The target is a Thoeris anti-defense 2-like domain-containing protein, or possibly one domain of it. Its binding site is a largely hydrophobic surface with polar edges, formed by helices, strands and loops.

Target sequence: MKFNMALTHLESGYIISRKGWNASGQFCWYVPAGSYPARMEAIKGYYEDDLVPYAPYIAFKNAQGIVVPWVPSTGDLFADDWVVHD

The starting design, a 91-residue minibinder: SARAAALAEELIELLRELAGNPEAARVLGGLRDRMLEAFQKKLGLEGVSQLSLSAWKEFYDFASEYLSEHEEELASVVERLREILAKKRAQ

Structure prediction before any mutation:
């Protein structure tokens, strides 16, 4: 499927990936807004109970198995090999 | 236009053939950055570090319009990618 339909499924809570990522174990998912404990001393005292409110974002498990915020590449935008996982 | 559509189809094929190529990644990144800048300017979002999921969906539709309205830029990018592909094949 194309990028816009993949994002619709992502918004509905599904994991998405490209067929080209299968060998590397990469995929994306939607992280809803949430509050999490402060992990850095520099931010403690700024939020009630040291719970830091985060906006929603898209998570990406990279080839090393590390999760980072995902920014689509040009290749991702124009790809037609998007797949949805349940 | 028919020319813009044909160039866009060729762009997609060049993206596949040049996957992982560092020179192609820089050219394509430049195109994406210019489209994002135009999109953010249109929405008054200059300086926003991250787009929401709904904004990314809107950007996808905007990118298609951008390419159809900037046929010369699209042609230039496609020409550059053709040159990169020719270099790769000569190695």
């Amino acid at each position: 499927m194309k990028f816009n339909m993949a994002l619709t499924h992502l918004e509905s809570g599904y994991i998405i990936s490209r067929k080209g990522w299968n060998a590397s174990g990469q995929f994306c998912w939607y992280v809803p807004a949430g509050s999490y404990p402060a992990r850095m001393e520099a931010i403690k005292g700024y939020y009630e109970d040291d719970l830091v409110p985060y906006a929603p974002y898209i998570a990406f498990k990279n080839a090393q198995g590390i999760v980072v915020p995902w920014v689509p590449s040009t290749g991702d935008l124009f790809a037609d090999d998007w797949v949805v996982h349940d | 236009s028919a020319r813009a559509a044909a160039l866009a189809e060729e762009l997609i094929e060049l993206l596949r053939e040049l996957a992982g190529n560092p020179e192609a990644a820089r050219v394509l990144g430049g195109l994406r950055d210019r489209m994002l800048e135009a999109f953010q300017k249109k929405l008054g979002l200059e300086g926003v570090s991250q787009l929401s999921l709904s904004a990314w969906k809107e950007f996808y539709d905007f990118a298609s319009e951008y390419l159809s309205e900037h046929e010369e830029e699209l042609a230039s990018v496609v020409e550059r990618l053709r040159e990169i592909l020719a270099k790769k094949r000569a190695q």

All structures and binding effects here are computed, not measured, and may be mistaken. Each mutant is made from, and compared with, the best design so far: the incumbent.

## Mutant 1

What does Q50->I do in a binder loop?

It is predicted to bind worse. Q50 only grazes target P56 and Y57, which hardly explains why the mutant cannot be placed reliably.

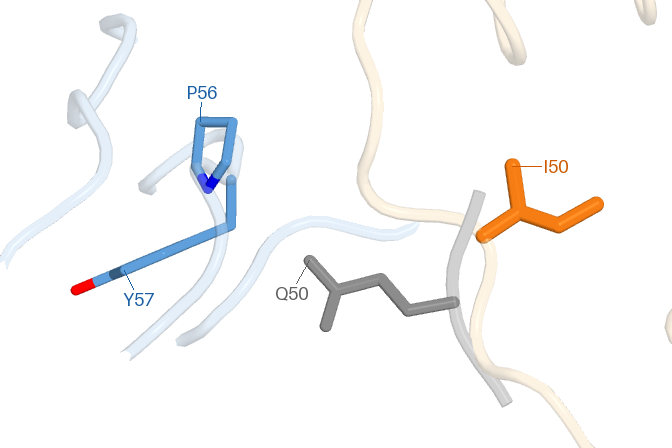
Q50->I near target P56 and Y57, with the old side chain gray, the new one orange and target residues blue. These views use one predicted model apiece and draw its polar contacts as dashes; the text counts only contacts that most of the models share.

## Mutant 2

How does A2->P, at the start of helix 1, fare?

Predicted binding is about the same, so the incumbent stays. Neither residue steadily touches the target, and a helix's first turn often tolerates proline.

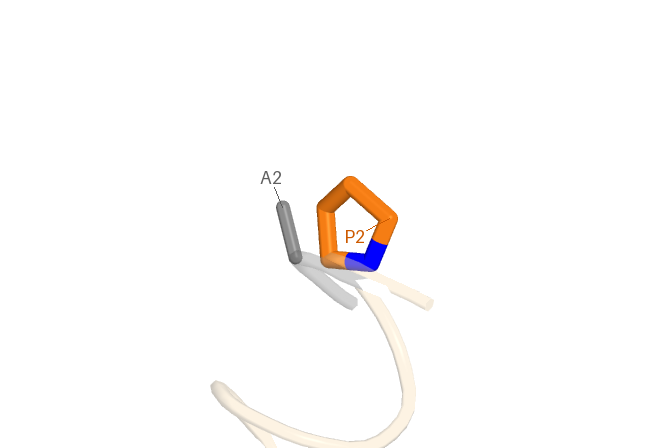
A2->P, with no target residue close enough to show.

## Mutant 3

What follows from I12->Y in helix 1?

The mutant is predicted to bind worse. I12 brushes target F78, whereas tyrosine leaves the binding mode uncertain. Its rigid ring may not fit here.

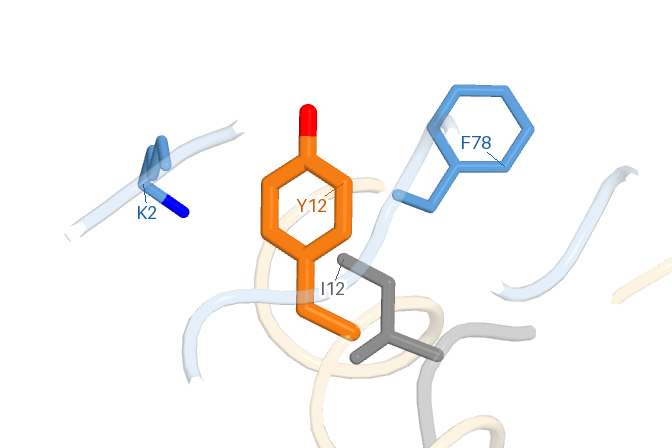
I12->Y beside target K2 and F78.

## Mutant 4

What happens with M35->Q in helix 2 and Y60->T in helix 3?

The pair is predicted to bind far worse, with no dependable pose. M35 lies against target F78, and Y60 against target F3 and N4. The polar replacements probably cover these aromatic rings poorly, though neither edit is tested alone.

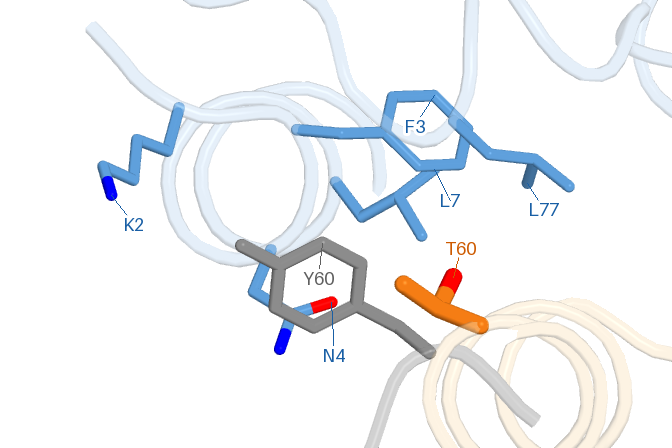
Y60->T among target F3, N4 and L77.

## Mutant 5

Does L15->I in helix 1 matter?

It is predicted to bind about as well and is not kept. Isoleucine retains leucine's contact with target F78 and adds G75, suggesting that either hydrophobic shape serves.

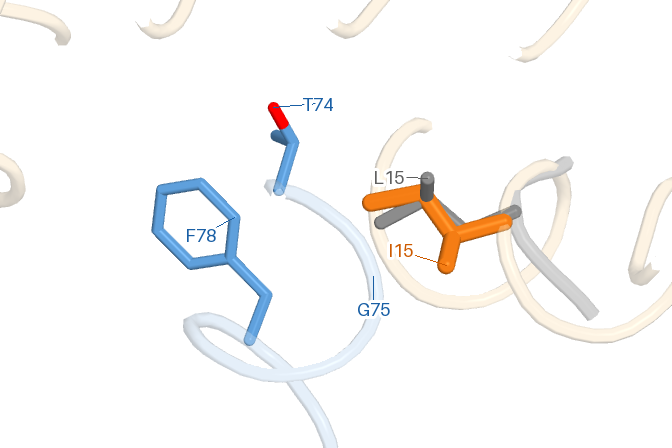
L15->I near target T74, G75 and F78.

## Mutant 6

How do I12->K in helix 1 and A63->I in helix 3 act together?

This mutant is predicted to bind far better and becomes the incumbent. I63 reaches target L77 and F78, where alanine has no steady contact. K12 rests on the target F78 that I12 only skims, and binder L11 joins it. Fuller burial of that ring plausibly helps, but the credit cannot be divided between the edits.

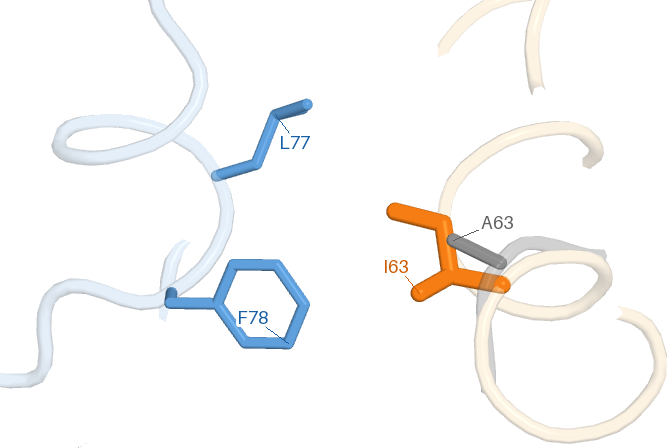
A63->I facing target L77 and F78.

## Mutant 7

What is the effect of K57->I in helix 3?

Predicted binding is worse. Isoleucine still touches target L7 but loses lysine's hydrogen bond to target T8 and salt bridge with E11. This polar edge appears to need more than hydrocarbon.

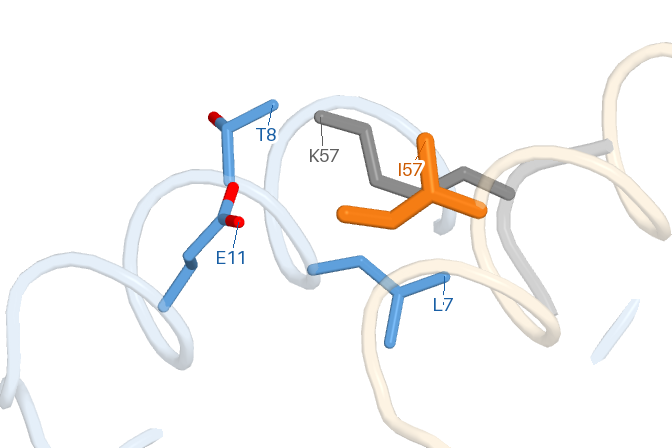
K57->I beside target L7, T8 and E11.

## Mutant 8

What comes of L11->W in helix 1 with W56->F in helix 3?

They are predicted to bind far worse, and no clear pose emerges. In the incumbent, L11 meets target F78, while W56 covers target L7, V71 and P72. Crowding at the first position or a gap at the second could be responsible.

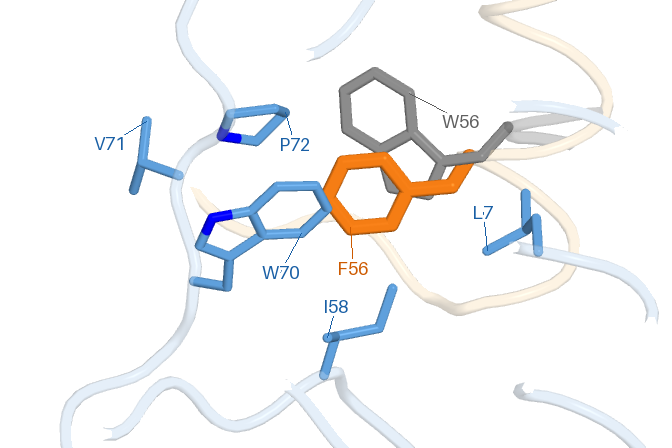
W56->F near target L7, V71 and P72.

## Mutant 9

How does L28->A in helix 2 compare?

It is predicted to bind better and is carried forward. Alanine keeps both the packing and the backbone hydrogen bond with target T74. Binder K12 gains a salt bridge with target D80 and binder L15 reaches target G75, although binder R32 leaves target S73. A smaller side chain may let the helices settle more favorably.

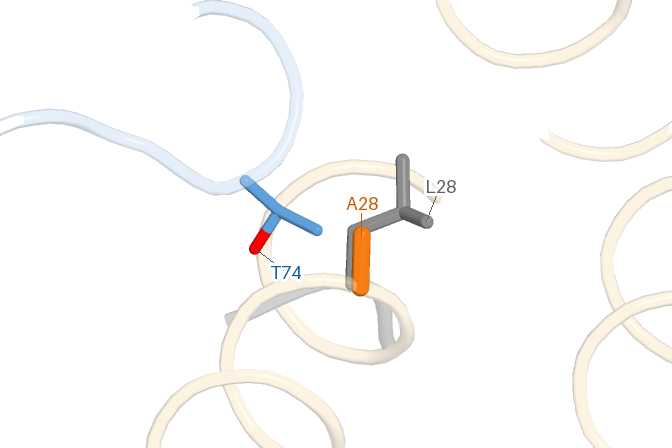
L28->A against target T74.

## Mutant 10

What do A28->Y in helix 2 and F59->R in helix 3 do?

The mutant is predicted to bind far worse, and its placement is uncertain. Tyrosine may crowd target T74, where alanine fits, while arginine puts charge where F59 meets hydrophobic target L77. Either could hurt.

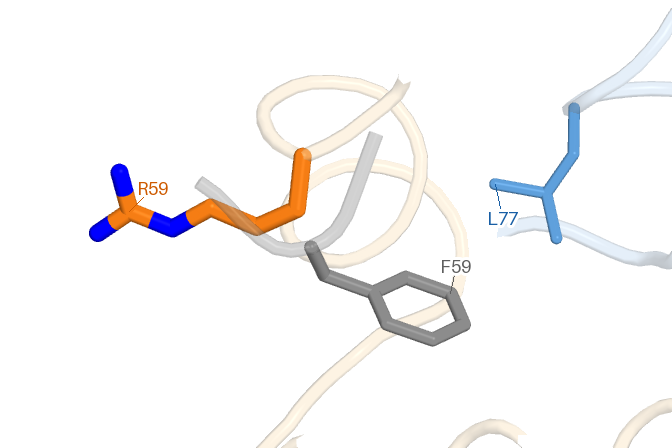
F59->R near target L77, with the mutant laid onto the incumbent's pose.

## Mutant 11

How about R32->Y in helix 2 with K57->R in helix 3?

Together they are predicted to bind far worse. Y32 keeps arginine's contacts with target P72 and L77, adding S73 and T74. R57 keeps target L7 and the E11 salt bridge, adding hydrogen bonds to T8 and the N4 backbone. These contacts do not explain the drop. Losses elsewhere might: binder L15, L53 and F59 part from target G75, L10 and L77, respectively.

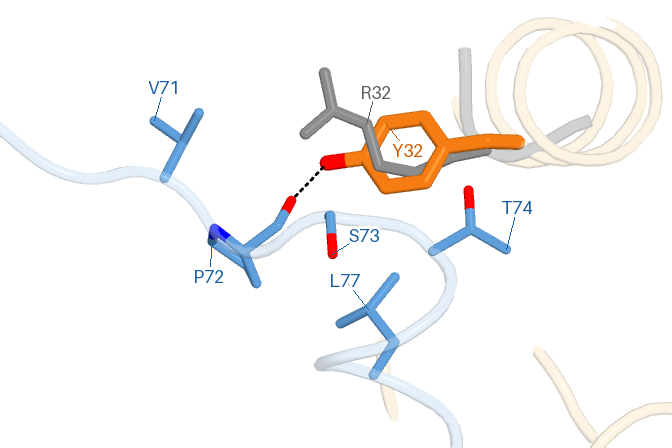
R32->Y beside target P72, S73, T74 and L77.

## Mutant 12

What results from Y60->R in helix 3 and L74->F in helix 4?

Predicted to bind better, this pair becomes the incumbent. R60 retains tyrosine's packing against target F3 and N4, and also reaches L77, hydrogen bonding to its backbone. Binder F74 just brushes target F78, where leucine has no steady contact. Neighboring contacts shift both ways. Arginine's new bond may help, but the two edits arrive together.

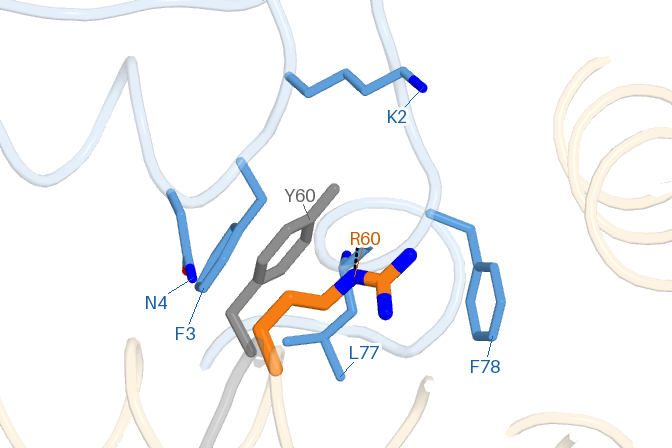
Y60->R among target F3, N4, L77 and F78.

## Mutant 13

What does R60->W in helix 3 change?

It is predicted to bind worse. Tryptophan keeps target F3, N4 and the L77 backbone bond, and adds K2, but no longer packs against L77. Binder W56 also loses target F3, and binder K57 loses target N4. The broad ring may disturb neighbors that flexible arginine accommodates.

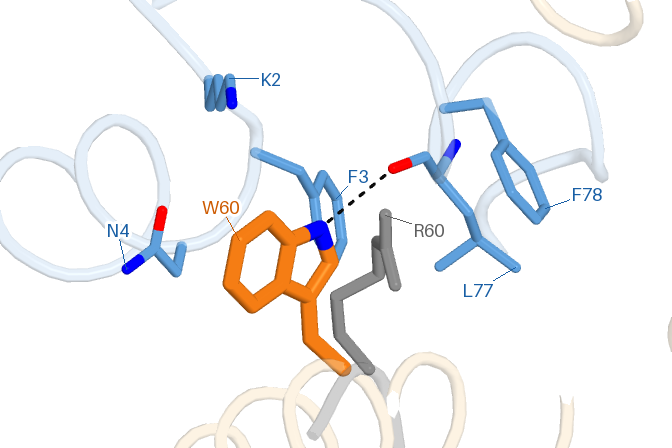
R60->W near target K2, F3, N4 and L77.

## Mutant 14

How does L53->T in helix 3 turn out?

Predicted binding is far worse. Leucine nestles among target L7, L10, E11, Y30 and I58, while threonine holds no steady contact. It is probably too short and polar for this mostly hydrophobic pocket.

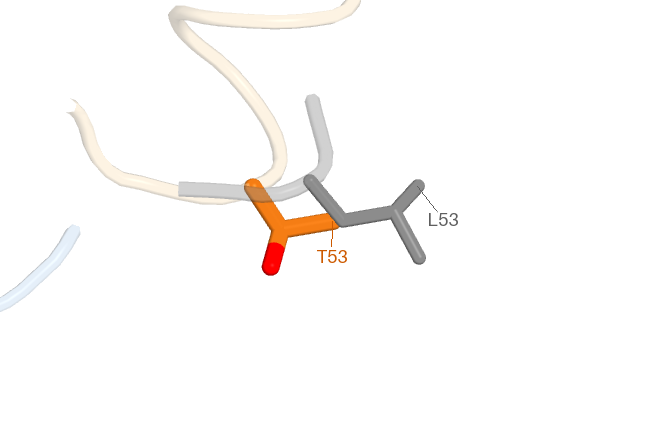
L53->T, with the old binder laid onto the new pose and no target residue near enough to show.

## Mutant 15

What happens when R32->S in helix 2 accompanies W56->V in helix 3?

The mutant is predicted to bind far worse and finds no convincing pose. R32 bonds to the backbone of target P72 and leans on L77; W56 spans target F3, V71, P72 and L77. Both replacements likely lack the reach, though their separate costs are unknown.

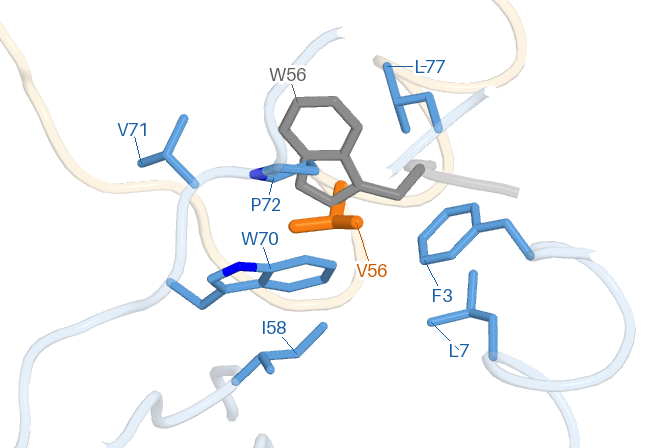
W56->V among target F3, V71, P72 and L77.

## Mutant 16

What do R60->Y and D61->G, neighbors in helix 3, bring?

They are predicted to bind worse. Tyrosine keeps target F3 and N4 but gives up L77, and glycine loses aspartate's hydrogen bond to target N4. Either loss may matter, as may glycine's tendency to loosen helices.

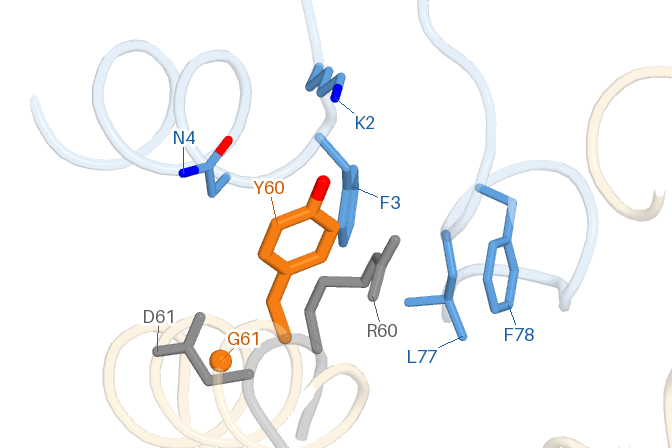
R60->Y and D61->G near target F3, N4 and L77.

## Mutant 17

How does A28->L in helix 2 fare in this background?

With leucine back, the design is predicted to bind worse. Its contacts with target T74 persist, but binder K12, L15 and W56 lose packing against target D80, T74 and L77, respectively. Despite gains around target F78, bulk here seems to unsettle the wider interface.

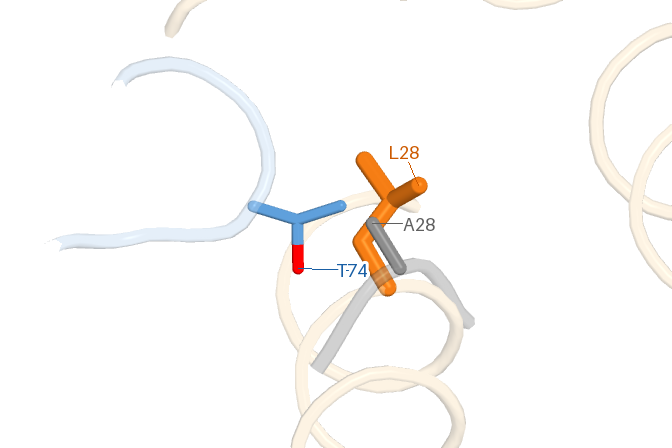
A28->L against target T74.

## Mutant 18

What about A28->V in helix 2 with L53->V in helix 3?

This pair is predicted to bind worse. V28 keeps the contacts with target T74, while V53 stays in leucine's pocket but misses target L10. Binder K12 also leaves target F78. An underfilled pocket, extra bulk at position 28 or valine's weak helix preference could each contribute.

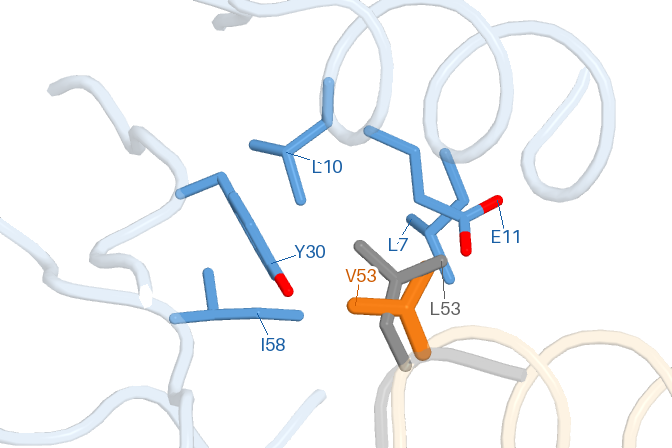
L53->V among target L7, L10, E11, Y30 and I58.

## Mutant 19

What does D61->S in helix 3 do?

It is predicted to bind far worse, with no trustworthy pose. D61 hydrogen bonds to target N4, which serine may not reach. Yet mutant 16 loses that bond at less cost, so the contacts do not fully explain the drop.

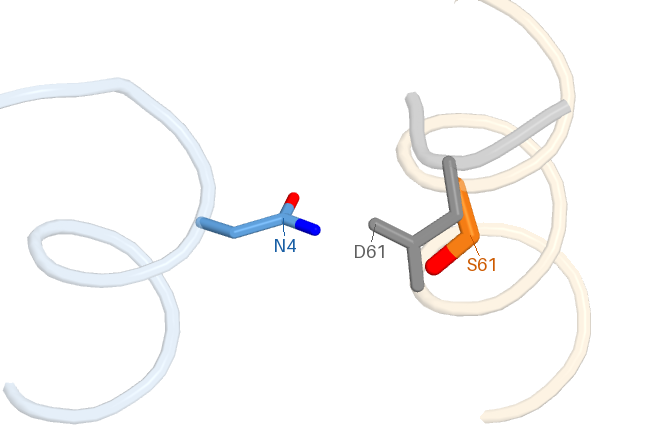
D61->S near target N4, with the mutant laid onto the incumbent's pose.

## The resulting design

Mutant 12 is the best overall. It carries I12->K, L28->A, Y60->R, A63->I and L74->F, has a confidently modelled interface, and is predicted to bind far better than the start.

Its sequence: SARAAALAEELKELLRELAGNPEAARVAGGLRDRMLEAFQKKLGLEGVSQLSLSAWKEFRDFISEYLSEHEEEFASVVERLREILAKKRAQ

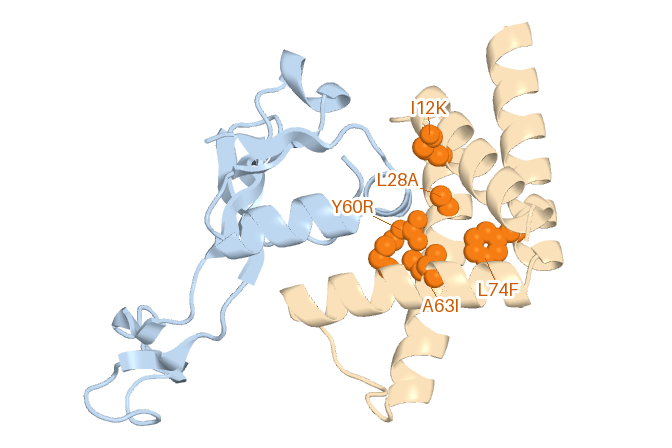
The final complex, with the target pale blue, the binder pale orange and side chains that differ from the start as orange spheres.

The predictions favor a binder whose helix 3 carries most of the interface: leucine at 53 for the pocket around target L10, Y30 and I58, and tryptophan at 56 across target F3, V71, P72 and L77. They also favor enclosing target F78 with hydrocarbon from binder A8, L11, I63 and the stem of K12.

Around this core, the favored polar pairings are binder K57 with target T8 and E11, binder D61 with target N4, and binder K12 with target D80. Long, flexible arginines at binder 32 and 60 reach the target backbone at P72 and L77, while a small alanine at binder 28 suits the approach to target T74.

The predictions disfavor bulk at binder 28, a short polar residue at 53, isoleucine at 57, serine at 61, and large rings at 12 or 60. Replacing binder R32 or W56 also looks risky, although that evidence comes only from paired edits.